The surface in question on the Ekhidna acyl-CoA thioester hydrolase is a patch of β-strands and adjoining loops, and the binder that covers it is a nanobody. Nothing here is measured: all structures and binding effects are computational predictions.

Target sequence: MKIFENKITVTKDHLDFNDHVNNLVYMQWALDISREHWLSEINEEINEDYFWMVRSHHVEYEKQAFLGDEIIVKTYVEGYRGPFSNRIVKIFKGEELLVQVKTNWCLIDRETQKLKRVPEEIQILFK

Starting nanobody: QVQLQESGGGLVQAGGSLTLSCAVSGLTLDNYLMGWFRQAPGKEREFVAAIEWFIGLTYYTDSVKGRFTISRDNAKNTVFLQMNSLKPEDTAVYYCAALDLGPSVDIDSAEAYDYWGQGTQVTVSS

Predicted structure:
């Protein structure tokens, strides 16, 4: 299981009216790191051949974040089934879990626009 | 205990319309694709249309595009095939089928489908 991470400092642009990080911003961070992780492992041929569509998100908000907080976002692929991939994103301040996102993705062939079984060569990159 | 039950077939004049239904019991469809196949006498079953259950992605064979619409009702666990502008060459037994998307995404291949209904006859008179 390959863990990918990045760091974010909370700025005013991340905050809602009540000076907490906006719940939609956590989702944006989750989508951003998921794309970064994908692009970090694939080559141009894979990128030209396939794209992912979201089937579902499950989000659990445990704690809030505030201006100036130092955030660590971690992600990994939990598993594959046919065209489906389950990705976990966990968002931390220090060791404190703030938000967890579980996203089910499906793989689409760009040319045919049909569902594509996740090739073994892709699965290996994220194990 | 998995059952697919087709209904709605019958005799119709060319240019007419029919709606086929397929009620599914004993199966949770979240990771399935539901398909319609048809078989004319002396021919192999051919793919007509399919719908991926969760997102609702749809697929059609070329000869029915623009005339047939596949849809589903999540609450009733039922898939529908609306057939408009029917032609005599649409005459066939129509089969509902379910494909587990885990092992295969070969939506056009009858061999890939795990469960099948008994079929319903559609006859289009000239």
């Amino acid at each position: 299981m390959k863990i990918f991470e990045n760091k974010i400092t909370v700025t005013k642009d991340h905050l809602d009216f009540n000076d907490h990080v906006n719940n939609l911003v956590y989702m944006q961070w989750a989508l951003d790191i998921s794309r970064e992780h994908w692009l970090s492992e694939i080559n141009e041929e894979i990128n030209e051949d396939y794209f992912w569509m979201v089937r579902s998100h499950h989000v659990e908000y445990e704690k809030q974040a505030f201006l100036g907080d130092e955030i660590i976002v971690k992600t990994y692929v939990e598993g594959y089934r046919g065209p489906f991939s389950n990705r976990i994103v966990k968002i931390f301040k220090g060791e404190e879990l703030l938000v967890q996102v579980k996203t089910n993705w499906c793989l689409i062939d760009r040319e045919t626009q049909k569902l594509k079984r996740v090739p073994e060569e892709i699965q290996i990159l994220f194990k | 205990q998995v059952q697919l039950q087709e209904s709605g077939g019958g005799l119709v004049q060319a240019g007419g319309s029919l709606t086929l239904s397929c009620a599914v019991s004993g199966l949770t469809l979240d990771n399935y694709l539901m398909g319609w196949f048809r078989q004319a006498p002396g021919k192999e079953r051919e793919f007509v249309a399919a719908i991926e259950w969760f997102i609702g992605l749809t697929y059609y064979t070329d000869s029915v595009k623009g005339r047939f619409t596949i849809s589903r009702d999540n609450a009733k666990n039922t898939v529908f095939l609306q057939m408009n502008s029917l032609k005599p060459e649409d005459t066939a037994v129509y089969y509902c089928a379910a494909l587990d998307l885990g092992p295969s995404v070969d939506i056009d291949s009858a061999e890939a489908y795990d469960y099948w209904g008994q079929g319903t006859q559609v006859t289009v008179s000239s």

Numbering runs sequentially along each chain, without an antibody scheme. Each variant is made from, and compared with, the best design so far, called the working design. Initially this is the starting nanobody, which cannot be placed on the target with confidence.

The prediction is that Y59R/G102Y/V105P weakens binding. It puts a positive charge in CDR2, and a bulky ring and a rigid proline in CDR3. Neither design has a reliable pose, so contacts cannot explain the loss, and the changes are dropped.

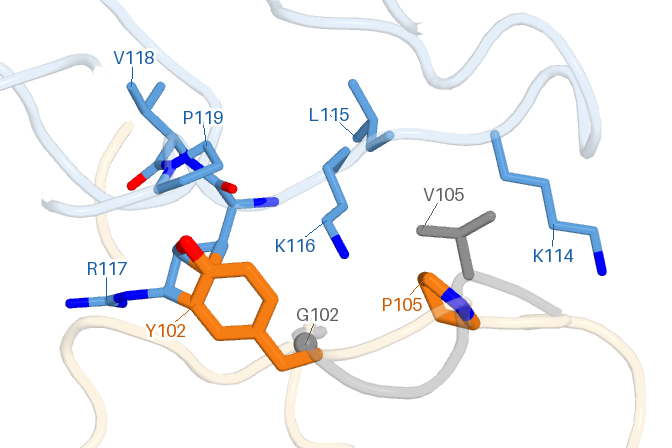
G102Y and V105P near target residues Lys114 to Pro119, with the old binder laid onto the new pose, old side chains gray, new ones orange and target residues blue. Here and below, any dashes link polar atoms that lie close in one sampled model; the text goes by what most predictions agree on, which may be fewer bonds.

With L101M, the nanobody is expected to bind less strongly. A branched CDR3 side chain becomes longer and more flexible, but the binding position remains too uncertain to say why that matters. Leucine stays.

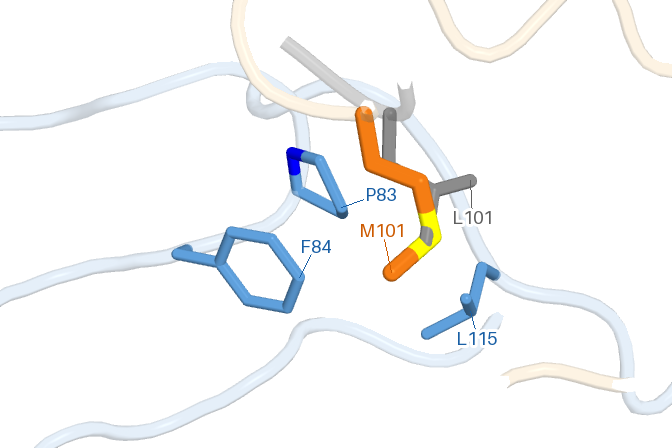
L101M beside the target's Pro83, Phe84 and Leu115.

The computed outcome of N31A/L101Y/G102H is a loss of binding. CDR1 gives up an amide and CDR3 gains two rings, again with no trustworthy contacts to interpret. The starting sequence remains the working design.

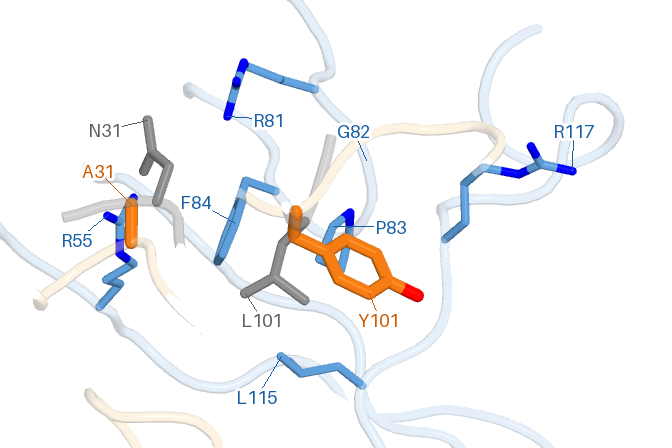
L101Y and N31A with target residues including Arg55, Arg81, Phe84 and Leu115.

Introducing P103Q raises the predicted affinity. The nanobody now has a defined pose, in which CDR3's Gln103 forms a backbone hydrogen bond to the target's Arg117. Proline restricts the backbone and lacks an amide hydrogen, so its removal may matter more than the glutamine side chain. The change is kept.

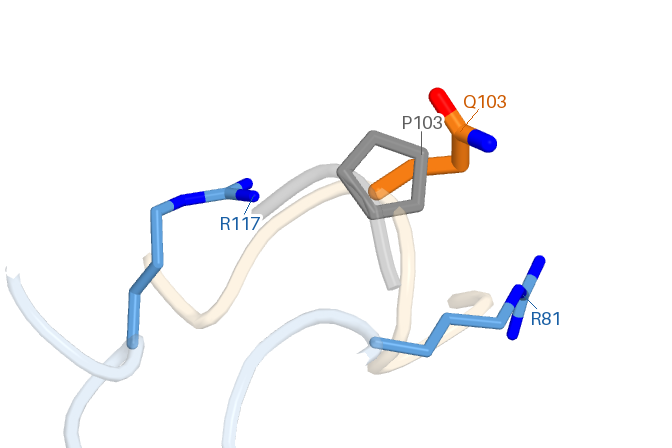
P103Q with the target's Arg81 and Arg117.

For this target, L101Y is computed to be strongly unfavorable. Leu101 rests against the target's Pro83, Phe84 and Leu115, and with tyrosine the pose becomes uncertain. The larger, more polar ring may fit this hydrophobic patch poorly with the loops as they now stand. Leucine is retained.

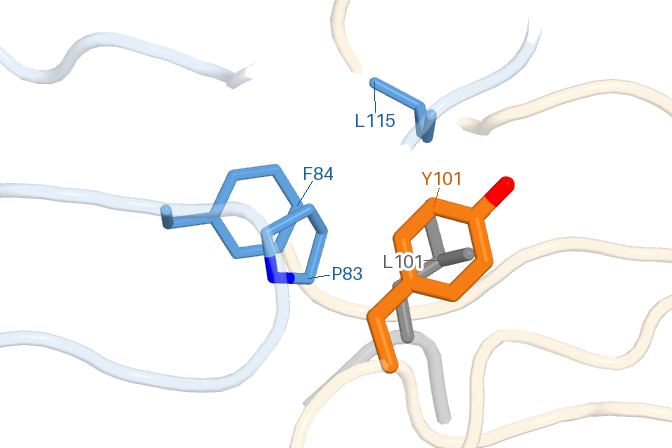
L101Y beside the target's Pro83, Phe84 and Leu115.

The expectation is that F54V/Y59L greatly weakens binding. In CDR2, Phe54 lies against the target's Arg55 and Ser56, and Tyr59 against its Lys114. Replacing both rings with smaller aliphatic groups leaves no dependable pose, perhaps through lost contact area. Neither change can be blamed alone, and both are discarded.

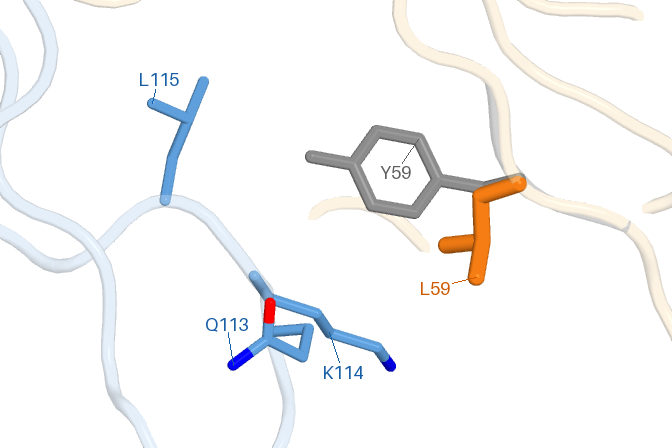
Y59L near the target's Gln113, Lys114 and Leu115, with the variant laid onto the earlier pose.

If the nanobody carries I55F/Y59F/L101F, it is predicted to bind much less strongly. Its Ile55, in CDR2, contacts the target's Met53 and Arg55, while Tyr59 meets the target's Lys114 and Leu101 covers the hydrophobic patch. The phenylalanines enlarge two side chains and strip a hydroxyl from the other, and the complex is no longer well defined. The causes cannot be separated, and the working design stands.

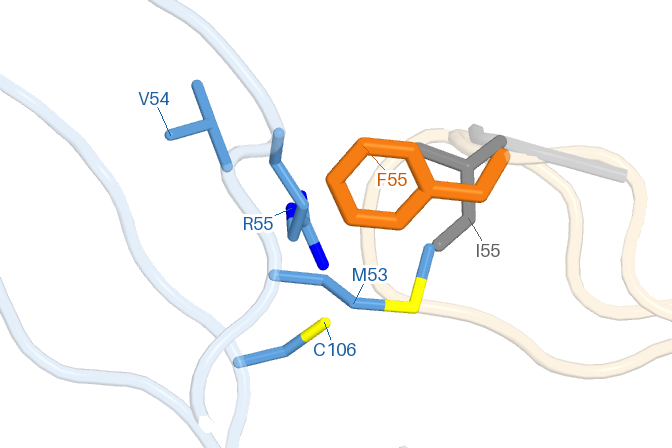
I55F near the target's Met53, Val54, Arg55 and Cys106, with the variant laid onto the earlier pose.

The modelled outcome of D108Y is a large loss of binding. Asp108 in CDR3 only grazes the target's Lys114, yet tyrosine here unsettles the whole placement. Losing a negative charge near that lysine is a possible reason, though so slight a contact explains little. Aspartate stays.

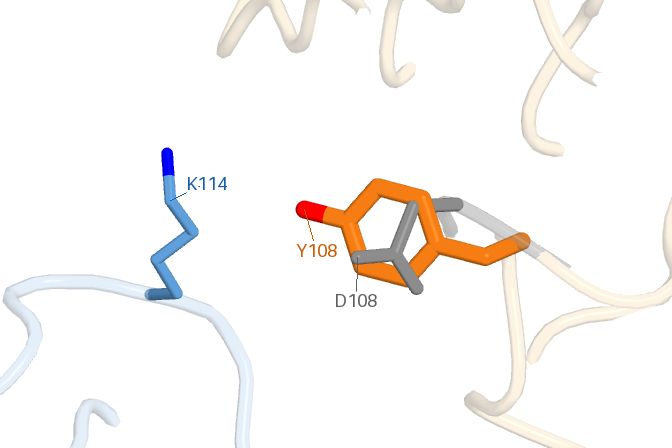
D108Y beside the target's Lys114.

Introducing S104R sharply lowers the predicted affinity. CDR3's Ser104 sits just within reach of the target's Arg117, and the variant has no reliable pose. A long, positive side chain may crowd or repel that arginine. The change is dropped.

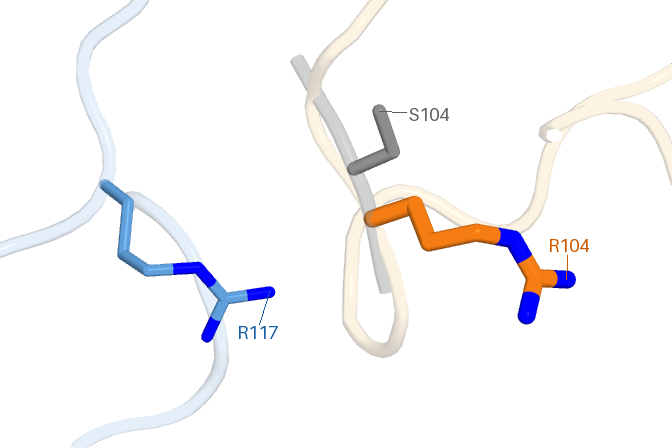
S104R beside the target's Arg117.

G102D is modelled as unfavorable. Gly102 in CDR3 brushes the target's Arg81, Gly82, Phe84 and Arg117, whereas the aspartate variant cannot be placed reliably. Despite the nearby arginines, a carboxylate may be costly to bury beside the phenylalanine ring. Glycine is retained.

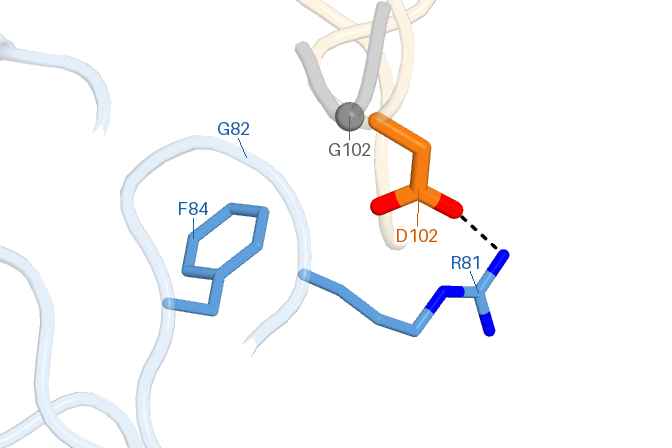
G102D with the target's Arg81, Gly82 and Phe84.

The prediction is that N31W leaves binding about unchanged. Asn31 in CDR1 hydrogen-bonds to the target's Arg55 and touches its Phe84. Tryptophan gives up that bond and lies against both residues and the target's Asn104. Elsewhere, binder Glu52 loses its salt bridge to target Arg55, and Leu101 its contact with target Pro83. Gains and losses seem to cancel, and the change is not adopted.

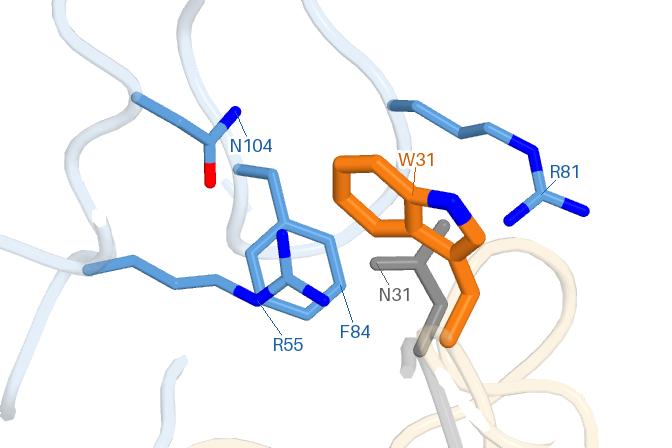
N31W among the target's Arg55, Arg81, Phe84 and Asn104.

With G102I, the nanobody is expected to bind much more strongly. Where glycine makes only glancing contact, isoleucine presses against the target's Arg81 and Phe84 and forms a backbone hydrogen bond to its Arg117. A branched hydrophobic group probably fills space that glycine leaves empty and aspartate suits poorly. Binder Asp108 also gains a salt bridge to target Lys114, although Asp100 loses one to target Arg81 and Leu101 leaves target Pro83. This becomes the working design.

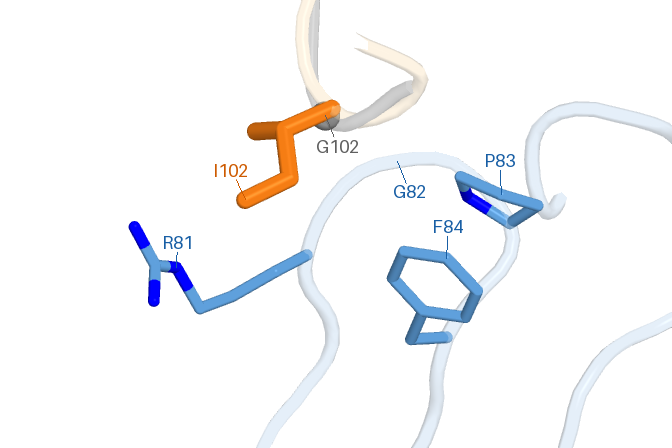
G102I with the target's Arg81, Gly82, Pro83 and Phe84.

The computed outcome of D30Y/F54S is a gain in binding. In CDR1, Tyr30 keeps the aspartate's backbone hydrogen bond to the target's Arg55, and adds packing against that arginine and a hydrogen bond to neighboring Ser56. Binder Ser54 trades the phenylalanine's contacts with those two residues for a hydrogen bond to the arginine. The new arrangement apparently outweighs the loss of the salt bridge from binder Glu52 to Arg55. The changes share the credit, and both are carried forward.

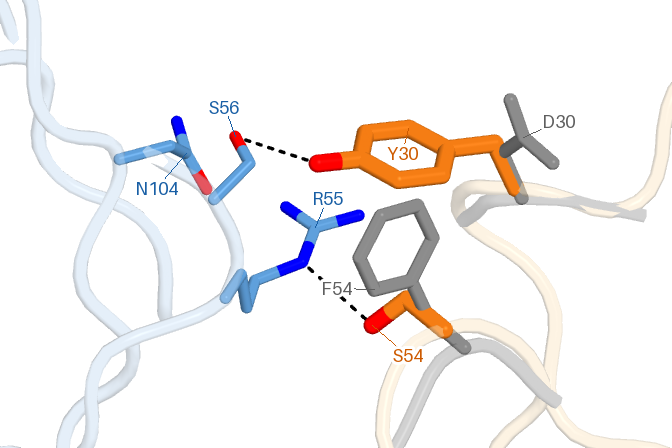
D30Y and F54S with the target's Arg55, Ser56 and Asn104.

Introducing N31D/L33A/L101Y raises the predicted affinity. Asp31 still touches the target's Phe84, but replaces a hydrogen bond to Arg55 with salt bridges to the target's Arg55 and Arg81. Tyr101 keeps leucine's contacts with target Phe84 and Leu115 and regains Pro83, while binder Tyr59 now also leans on target Gln113. Position 33 in CDR1 makes no steady contact before or after.

All three changes are kept. Since L101Y alone fares badly in an earlier background, its effect seems to depend on its surroundings, or else its companions compensate for it.

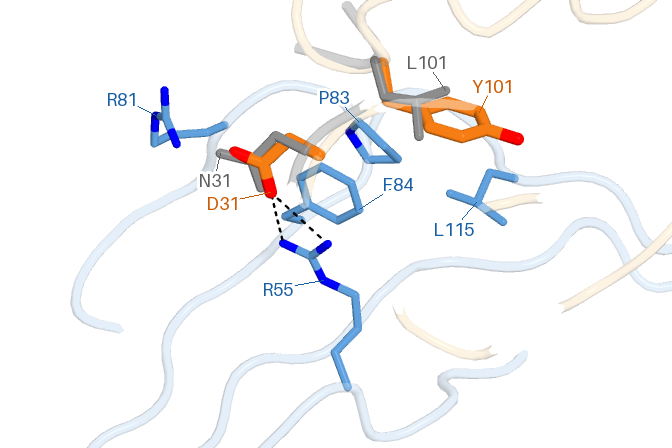
L101Y and N31D with the target's Arg55, Arg81, Pro83, Phe84 and Leu115.

Y59I/I102D is computed to be strongly unfavorable. Ile59 still reaches the target's Lys114, but loses tyrosine's packing against target Gln113 and the hydrogen bond to that residue's backbone. Asp102 keeps the contact with target Arg81 and the backbone bond to Arg117, but no longer covers Phe84. This agrees with G102D in suggesting that an acid is ill suited here, though either change could drive the loss. Neither is kept.

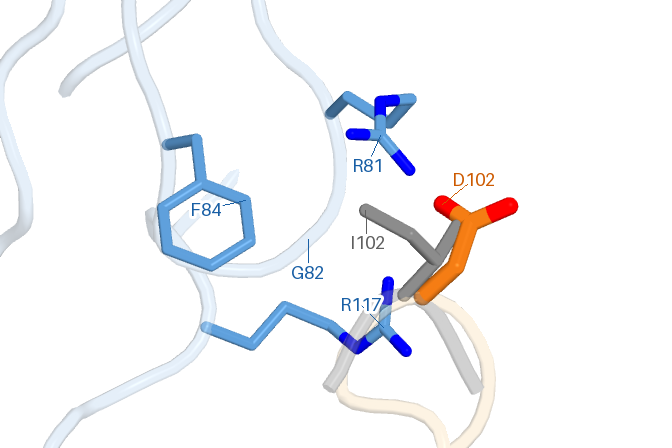
I102D with the target's Arg81, Gly82, Phe84 and Arg117.

The expectation is that S54F/Y59D/Y101R greatly weakens binding. It removes the serine bonded to the target's Arg55, the tyrosine on its Gln113 and Lys114, and the tyrosine on its hydrophobic patch, and no credible pose remains. Arginine plausibly suits a nonpolar patch flanked by positive charges poorly, but its effect is not isolated. The working design stands.

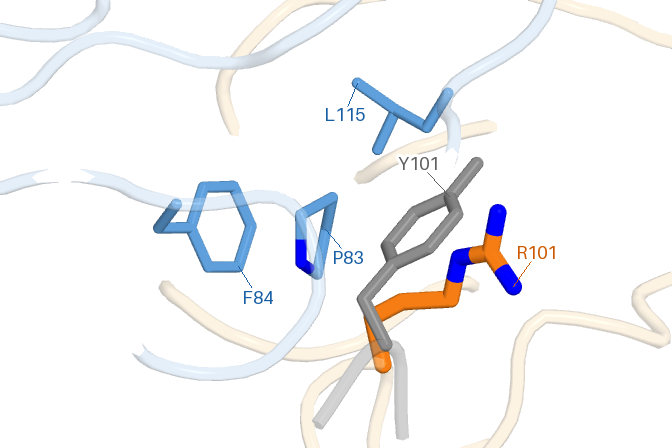
Y101R beside the target's Pro83, Phe84 and Leu115.

If the nanobody carries V105R/D108Q, it is predicted to bind much less strongly. In CDR3, Val105 nestles against the target's Pro83, Leu115 and Lys116, and Asp108 pairs with its Lys114. The variant's placement is uncertain, perhaps because it adds a positive charge and removes a negative one beside a basic loop. Both changes are discarded.

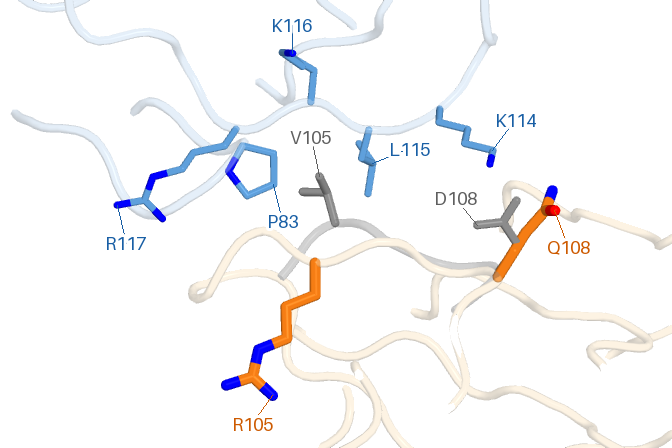
V105R and D108Q with the target's Pro83 and Lys114 to Arg117.

The best design overall carries D30Y/N31D/L33A/F54S/L101Y/G102I/P103Q. It has a confidently modelled interface and is predicted to bind far better than the starting nanobody.

Final sequence: QVQLQESGGGLVQAGGSLTLSCAVSGLTLYDYAMGWFRQAPGKEREFVAAIEWSIGLTYYTDSVKGRFTISRDNAKNTVFLQMNSLKPEDTAVYYCAALDYIQSVDIDSAEAYDYWGQGTQVTVSS

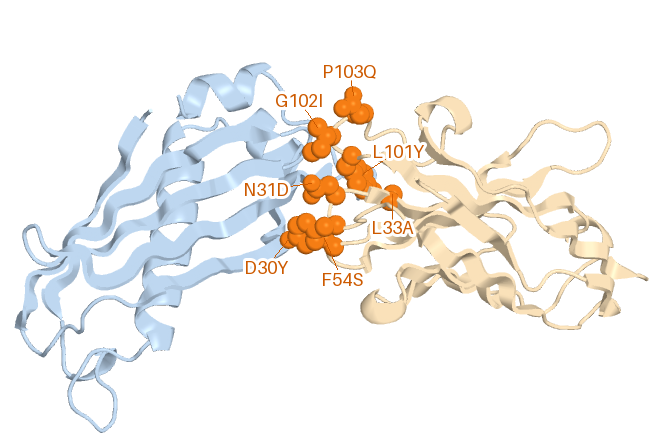
The whole final complex, with the target pale blue, the binder pale orange and side chains that differ from the start as orange spheres.

The predictions favor a binder that covers the target's Pro83, Phe84 and Leu115 with hydrophobic or aromatic side chains, here Tyr101, Ile102 and Val105. The clearest evidence from single changes supports isoleucine at 102 and glutamine in place of proline at 103, both of which make backbone hydrogen bonds to the target's Arg117.

Around that patch, they favor well-placed acids: Asp31 between the target's Arg55 and Arg81, and Asp108 at its Lys114. Hydroxyl-bearing Tyr30, Ser54 and Tyr59 supply hydrogen bonds to the target's Ser56, Arg55 and Gln113 respectively, while the binder's aliphatic Ile55 and Leu57 cover target Met53. These preferences rest mostly on grouped changes or on modelled contacts alone.

The predictions argue against new arginines in CDR3, an acid at 102, and giving up Asp108 or Tyr59, although Tyr59 is only ever changed alongside other residues. Position 101 needs care, since tyrosine appears in an improved design only once other loop positions have changed.